# Fitting a minibinder to S-methyl-5'-thioadenosine phosphorylase

The binder covers a helix near the C-terminus of S-methyl-5'-thioadenosine phosphorylase from *Nitrosopumilus maritimus*, along with an adjoining hollow lined by loops and strands. All structures and binding effects described here are computed, and none has been measured.

Target sequence: MEKDVEIGIFGGTGIYDSGLLEDAKEVDIDTPYGKPSDTITVGTFKGRKIAFLPRHGKKHTIPPHMINFKANIWAFKELGVTRIIAPSAVGSLKEELAPGHFVLPTQFLDFTKSRDGSFSEDGRVIHISVADPFCPELQSSITEVTDSLDMNIHKDCTYVCIEGPRFSTKAESKFYRTTGADIIGMTLVPECQLAREAQICYASISTVTDYDVWAEKPVTAKEVLETLSKNVEGTKKILTELIEKIPKDRSCSCAKALEEAEF

Starting binder, 78 residues: RRFTLSEALELLLEVAKDNGFDWDYDQIIRAVAKVARNRKNGDDDDDDFLTERDLVNLFFYLYYGGDDDDDFDFLFLR

Structure prediction before any mutation:
Amino acid sequence: MEKDVEIGIFGGTGIYDSGLLEDAKEVDIDTPYGKPSDTITVGTFKGRKIAFLPRHGKKHTIPPHMINFKANIWAFKELGVTRIIAPSAVGSLKEELAPGHFVLPTQFLDFTKSRDGSFSEDGRVIHISVADPFCPELQSSITEVTDSLDMNIHKDCTYVCIEGPRFSTKAESKFYRTTGADIIGMTLVPECQLAREAQICYASISTVTDYDVWAEKPVTAKEVLETLSKNVEGTKKILTELIEKIPKDRSCSCAKALEEAEF
Amino acid sequence: RRFTLSEALELLLEVAKDNGFDWDYDQIIRAVAKVARNRKNGDDDDDDFLTERDLVNLFFYLYYGGDDDDDFDFLFLR
Repeated sequence: MEKDVEIGIFGGTGIYDSGLLEDAKEVDIDTPYGKPSDTITVGTFKGRKIAFLPRHGKKHTIPPHMINFKANIWAFKELGVTRIIAPSAVGSLKEELAPGHFVLPTQFLDFTKSRDGSFSEDGRVIHISVADPFCPELQSSITEVTDSLDMNIHKDCTYVCIEGPRFSTKAESKFYRTTGADIIGMTLVPECQLAREAQICYASISTVTDYDVWAEKPVTAKEVLETLSKNVEGTKKILTELIEKIPKDRSCSCAKALEEAEF
Repeated sequence: RRFTLSEALELLLEVAKDNGFDWDYDQIIRAVAKVARNRKNGDDDDDDFLTERDLVNLFFYLYYGGDDDDDFDFLFLR
């Protein structure tokens, strides 16, 4: 298998203008950790080789706590991926982060419970740094794209990741607000940490769908659909421009994440 | 929350108009039929009503042009 894919995207090809994807094919990859969420679609856009992996499977049958994150990251590594872009839906824990808004988190809080969070195993101890868990170079590329599109993206935000698949209780939602977290989701952990261990640049593009359960604001069906319209249109615009914007060579430290981490 | 099929049709037409989507009445009817076929356990005694989840599925089915690829749900599920 050639290792020539540059960029991995969590999502199906519909999250992107698939009419522009050249030589698309599906690849079935087995990993030491089992199968990824689904087959991976690989193709070329404007000279860049990209892979798409729907995190929940193509039929959306995999709840967030059952995702095989290790297999997903491993499969991207096997394809040669050096950058991962991870769009995902989030709830807002702050009034100013409204449904339809885009968020670029720079930190996370891990409130998951039973997820297998490391490639480290008996006989091989890995202590990676996640003080700054996201790639600063990818974050700059994303903000340059959103600036050029005259789109707002909220920066310097903390993503609290919960186990799911249930939503929070009102008490839990209010408690998460007291931690300083800005957005809440179910899929960032351990995806982000595993990417770091694989020495792959990782950034999240979080799309706000709701105010979680703390706000107790009624939402009309039309408001729900308008939020979805904004989220899909905006995500598509960002990803379409971003692929060309990502530098061909990395200048960040992500490729060196393991150099002083293995004991 | 539950919606009649008529309410769902009106909402989807309005959303299409407001956002410039080129969905027509026949496309929306076909989408409703698709979502009805995909519902698990058709044992519900009131098959004339749609949930909010059904509306979300209808939106993405229409938005992606009737593609059966299910990855469109990721923008609504965390």

Initially, the binder's helices 1 and 3 lie against target residues A221 to E233, while its helix 4 and tail reach toward target G14, H60 and D210. Each candidate edits the best design so far and is compared with it.

## Helix 1 and the tail

What happens when F3Y, N19E, D71E and F74Y are made together? The modelled interaction gets stronger, and all four edits are carried forward. The binder shifts, although Y3 still rests on target A221. In helix 1, E19 hydrogen-bonds to target S229, whereas N19 bonded to target E226. In helix 4, the longer E71 moves from target P54 to G12 and K58, and position 74 moves from target I15 to H60. Better reach may help, but no edit can be credited alone.

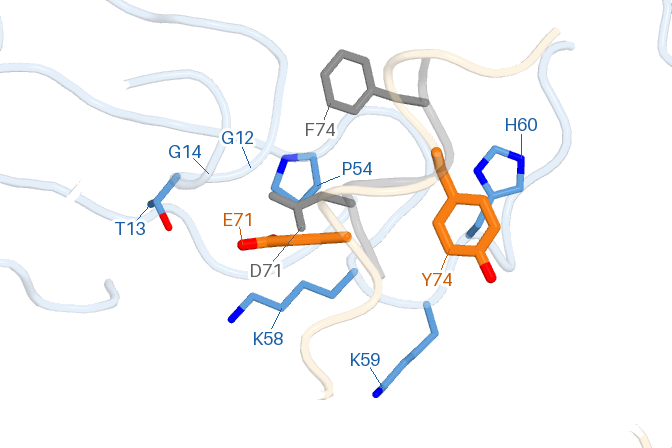
D71E and F74Y near target G12, K58 and H60, with old side chains gray, new ones orange and target residues blue. These views use one predicted model apiece and draw its polar contacts as dashes; only those that persist from model to model count as bonds in the text.

How does a candidate with F21P, Y63H, F72Y and R78E fare? It is far inferior by the score and has no reliable pose. The original aromatics touch target S229 (from F21), V232 and E233 (from Y63), and G14 (from F72). The binder's terminal R78 forms salt bridges with target D210 and D212, so a glutamate there plausibly meets repulsion, though the other edits may contribute.

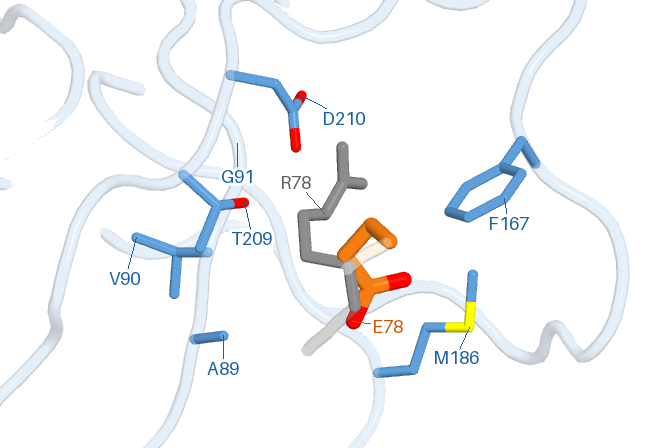
R78E overlaid on the earlier pose, near target V90, F167 and D210.

## Helix 3 and the surrounding contacts

What do F59N and L75Y do? They are expected to reduce affinity sharply, and the binder cannot be placed with confidence. Its F59, in helix 3, normally lies against target L228 and S229, and a small polar asparagine would cover less of that surface. Its L75, in helix 4, sits by target I15 and P87, where a tyrosine ring may be too bulky.

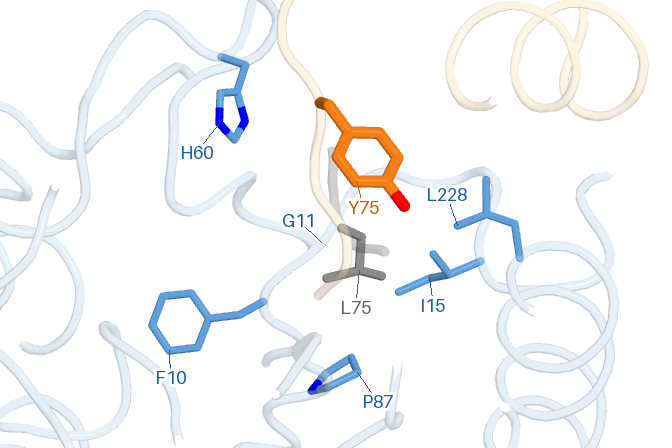
L75Y overlaid on the earlier pose, near target F10, I15 and P87.

Where does pairing Y64E with E71D lead? The modelled interaction gets much weaker. The binder's Y64 rests on target G14 and hydrogen-bonds to its backbone, while E64 finds no lasting partner. The shorter D71 trades target G12 and K58 for G14. Glycine leaves backbone exposed for a flat ring to cover, so losing the tyrosine is a plausible cause.

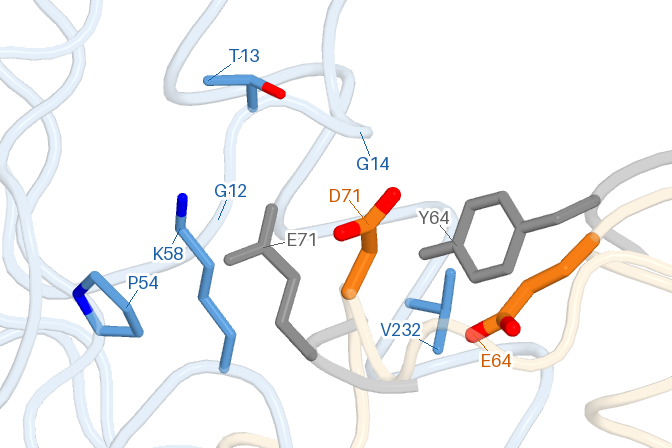
E71D and Y64E near target G12, G14 and K58.

What is the effect of F21I with R78G? The pair is predicted to be strongly deleterious. The binder shifts, and I21, in the loop after helix 1, loses the contact that F21 makes with target S229. G78 only grazes target G185 and M186. Without a side chain, it can neither lie along target V90 and F167 nor pair with the aspartates.

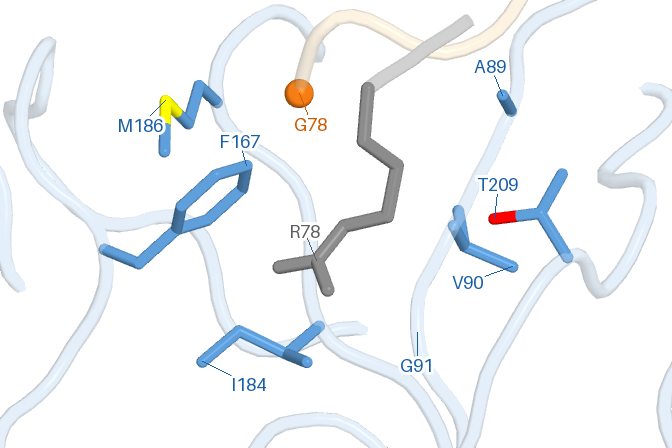
R78G near target V90, F167 and M186.

And what of F21A with Y63F? This candidate is far inferior by the score, with no dependable pose. Alanine removes the ring that meets target S229. Phenylalanine keeps a ring at binder position 63 but lacks the hydroxyl to hydrogen-bond with target E233. Either loss could be responsible.

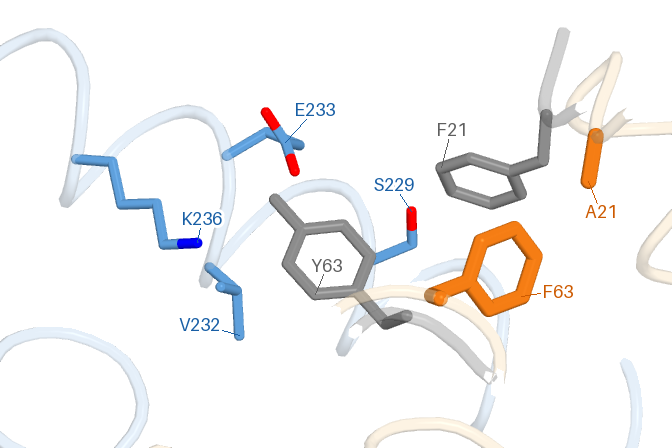
Y63F and F21A near target S229, V232, E233 and K236.

## Outer positions and the target's helix

How do I29M in helix 2 and D73Y in helix 4 affect the design? They are predicted to be beneficial, and both join the best design so far. Neither position touches the target consistently before or after, so the contacts do not explain the gain.

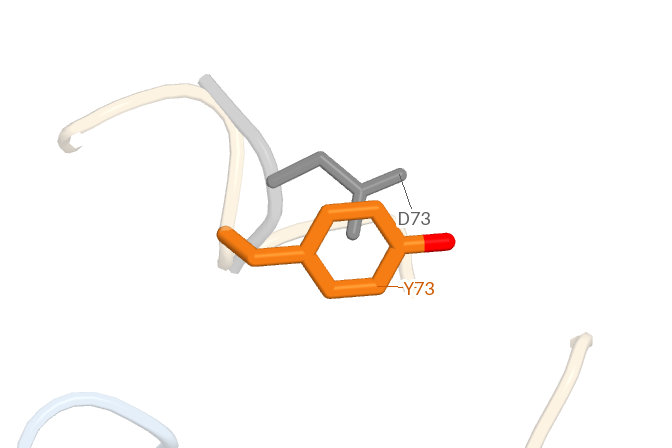
D73Y, with no target residue close enough to be drawn.

What follows from V15L and L77M? The modelled interaction gets weaker. Binder position 15 still meets target L225 and E226, and position 77 still meets target L228. Nearby, however, binder L11 loses target A221 and L225, even as binder E14 gains a salt bridge with target K222. The larger leucine may nudge helix 1 out of place, though its effect is not isolated.

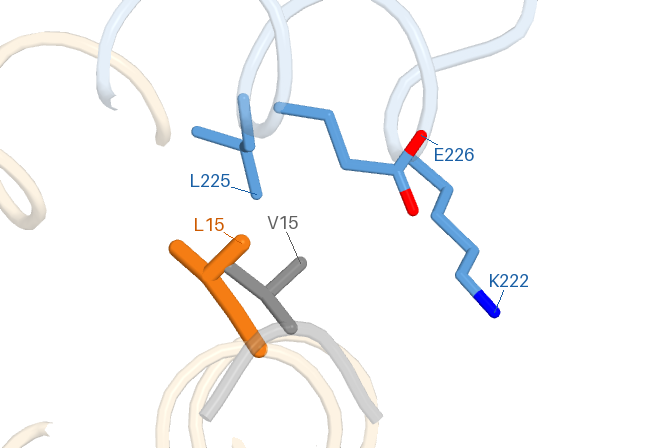
V15L near target K222, L225 and E226.

How does the binder respond to L13A and F60M? Its predicted affinity falls steeply. Position 13, in helix 1, has no regular target partner in either form. M60 reaches target L228 and V232, as F60 does, but binder Y63 loses target K236 and binder L77 loses target L228. A rigid ring may brace this hydrophobic patch better than flexible methionine, or L13 may support the binder's own fold.

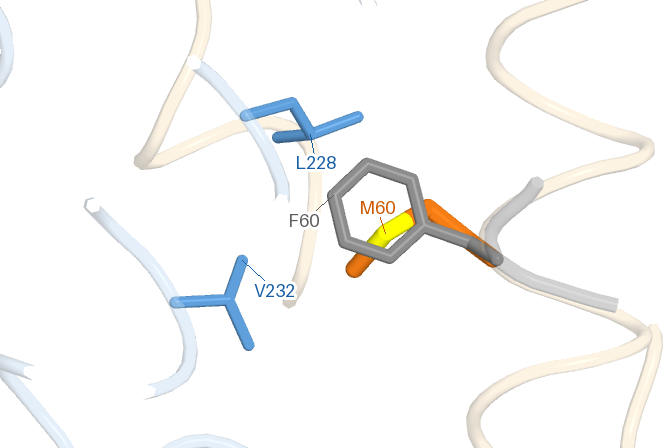
F60M near target L228 and V232.

## Positions 19 and 75

What comes of F72Y with L75F? The result is far inferior by the score. Binder Y72 loses the contacts that F72 makes with target G12 and G14. F75 leaves target I15 and P87 and merely brushes target H60. As with the earlier tyrosine, an aromatic ring may fit poorly at position 75, although both candidates carry a second edit.

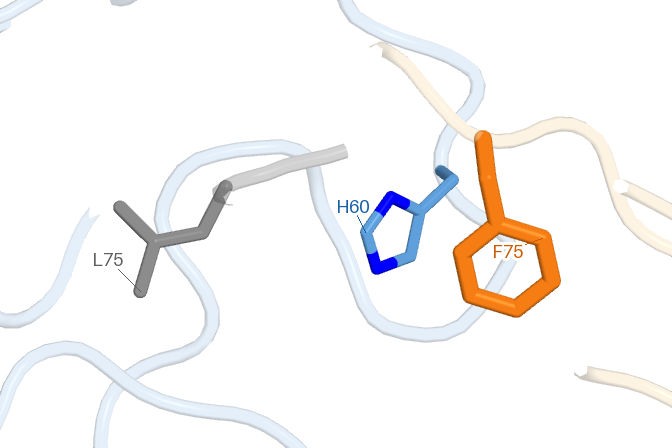
L75F near target H60, with the old binder overlaid on the new pose.

What if L11Q, E19K, F59K and L77A arrive together? A large drop in affinity is expected, and no trustworthy pose emerges. The edits remove hydrophobic side chains from along the target's helix, where binder L11 meets A221, K222 and L225, and binder F59 and L77 meet L228. K19 might seem suited to the acidic target E226, but it also replaces a hydrogen-bond partner of target S229, and its own effect cannot be separated.

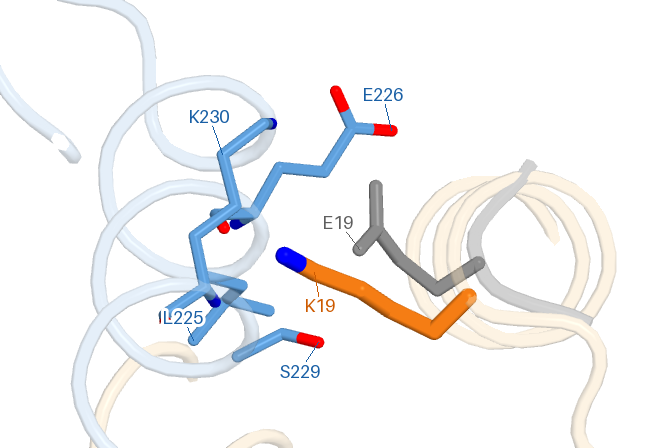
E19K overlaid on the earlier pose, near target E226, S229 and K230.

How do E19A and D69E compare with the best design so far? They are predicted to be deleterious. Position 69, in a binder loop, stays without a steady target contact. A19 cannot keep the hydrogen bond to target S229 and hardly reaches it. The binder shifts, and its L11 and V15 lose contacts along the target's helix. This suggests that E19 helps position helix 1 despite the like charge of target E226.

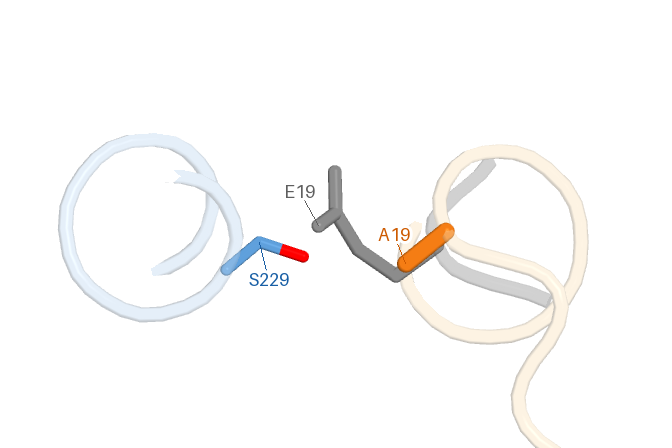
E19A near target S229, with the old binder overlaid on the new pose.

What does combining F21Y and L75E bring? The candidate is superior by the score, and both edits are kept. Y21 retains the ring against target S229 and adds a hydrogen bond to it. E75 still touches target I15, and now forms a salt bridge with target R55 and hydrogen-bonds to the backbone of target R55 and A89. A site that held leucine thus offers polar partners too, which a slender acidic side chain can reach. Either edit, or both, may supply the gain.

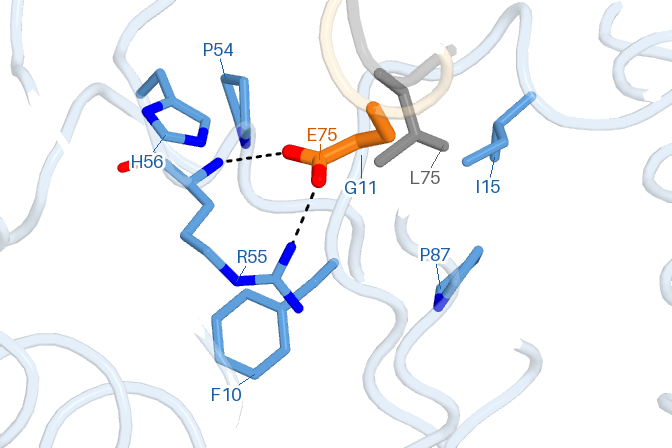
L75E near target G11, I15 and R55.

## The ends of helices 1 and 4

What happens with E19W and F76G? The modelled interaction gets weaker. W19 hydrogen-bonds to target E226 and spreads over target S229, K230 and E233, but gives up the glutamate's hydrogen bond to S229 and salt bridge with K230. Binder F76 nestles among target I15, N231, V232 and T235, whereas G76 only skims target A89 and T209. The pose shifts, and the emptied hydrophobic site may outweigh what tryptophan adds.

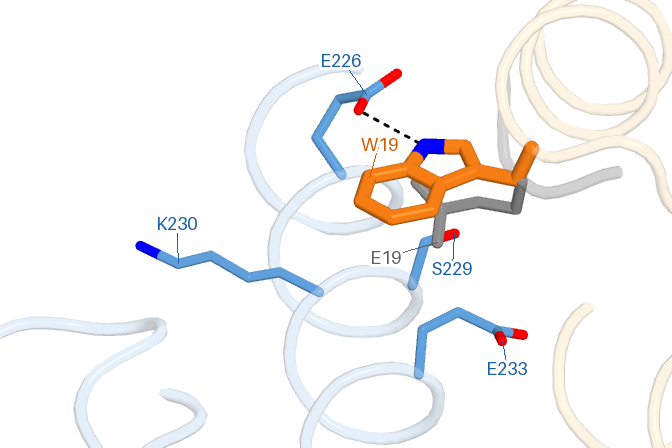
E19W near target E226, S229, K230 and E233, with the old binder overlaid on the new pose.

Where do E19Y and F60M leave the design? They are expected to reduce affinity greatly. Y19 touches target S229 without the glutamate's polar bonds, and M60 loses target L228 and scarcely reaches target V232. The binder moves, again pulling its L11 away from target A221 and L225. Both candidates containing F60M do badly in prediction, which points toward the ring's importance without proving it.

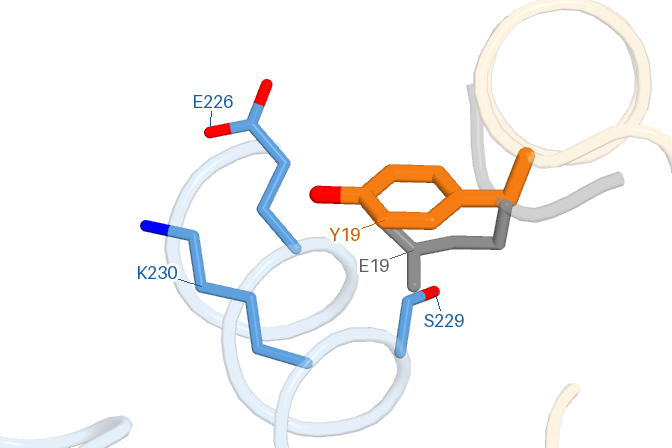
E19Y near target E226, S229 and K230, with the old binder overlaid on the new pose.

What is the effect of F76H with R78L? The pair is predicted to be highly deleterious. In a shifted pose, H76 leaves the phenylalanine's site for target V90 and F167. L78 makes only glancing contact with target D212 and V213, and the arginine's salt bridges are gone. Hydrophobic bulk alone appears to be a poor substitute for a long, positively charged side chain here.

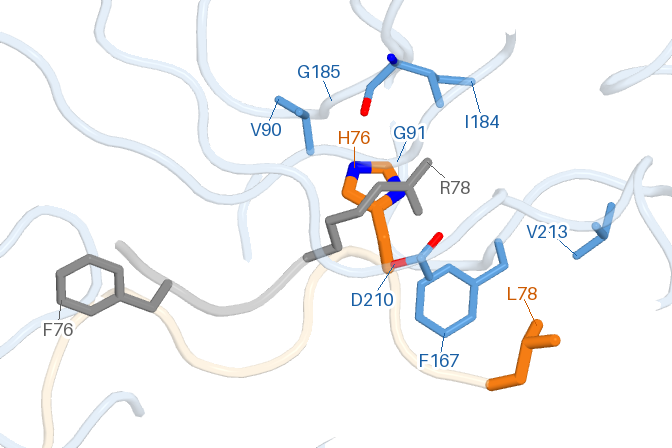
F76H and R78L near target V90, F167 and D210, with the old binder overlaid on the new pose.

## The whole interface

The best design overall carries F3Y, N19E, F21Y, I29M, D71E, D73Y, F74Y and L75E. It is far superior to the start by the score, and its interface is predicted with confidence.

Final binder: RRYTLSEALELLLEVAKDEGYDWDYDQIMRAVAKVARNRKNGDDDDDDFLTERDLVNLFFYLYYGGDDDDEFYYEFLR

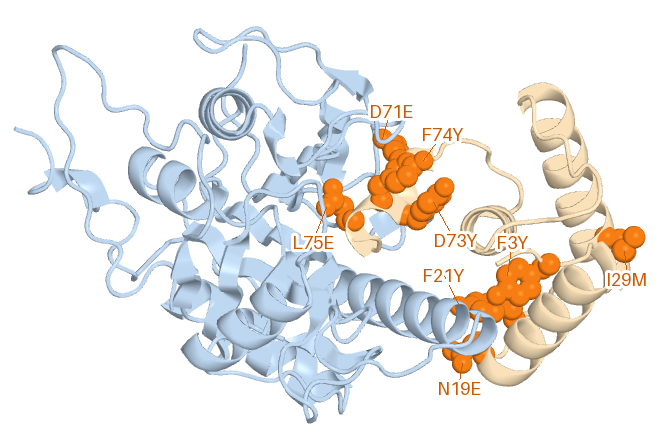
The final complex, with the target pale blue, the binder pale orange and side chains that differ from the start shown as orange spheres.

Since the edits come in groups, preferences at single positions are inferences. Along the target's helix, the predictions favor hydrophobic cover of L225, L228 and V232, supplied by binder L11, V15, F59, F60, F76 and L77. Beside that strip, they favor polar partners: binder E19 for target S229 and K230, Y21 for target S229, and Y63 for target E233 and K236.

Around the hollow, they favor the rings of binder Y64 and F72 over target G14, an acid at binder position 75 for target R55, and arginine at binder position 78 for target D210 and D212. They disfavor rings at binder position 75, loss of the positive charge at 78, replacement of the glutamate at 19, and removal of the aromatic side chains at 21, 59, 60, 64 and 76.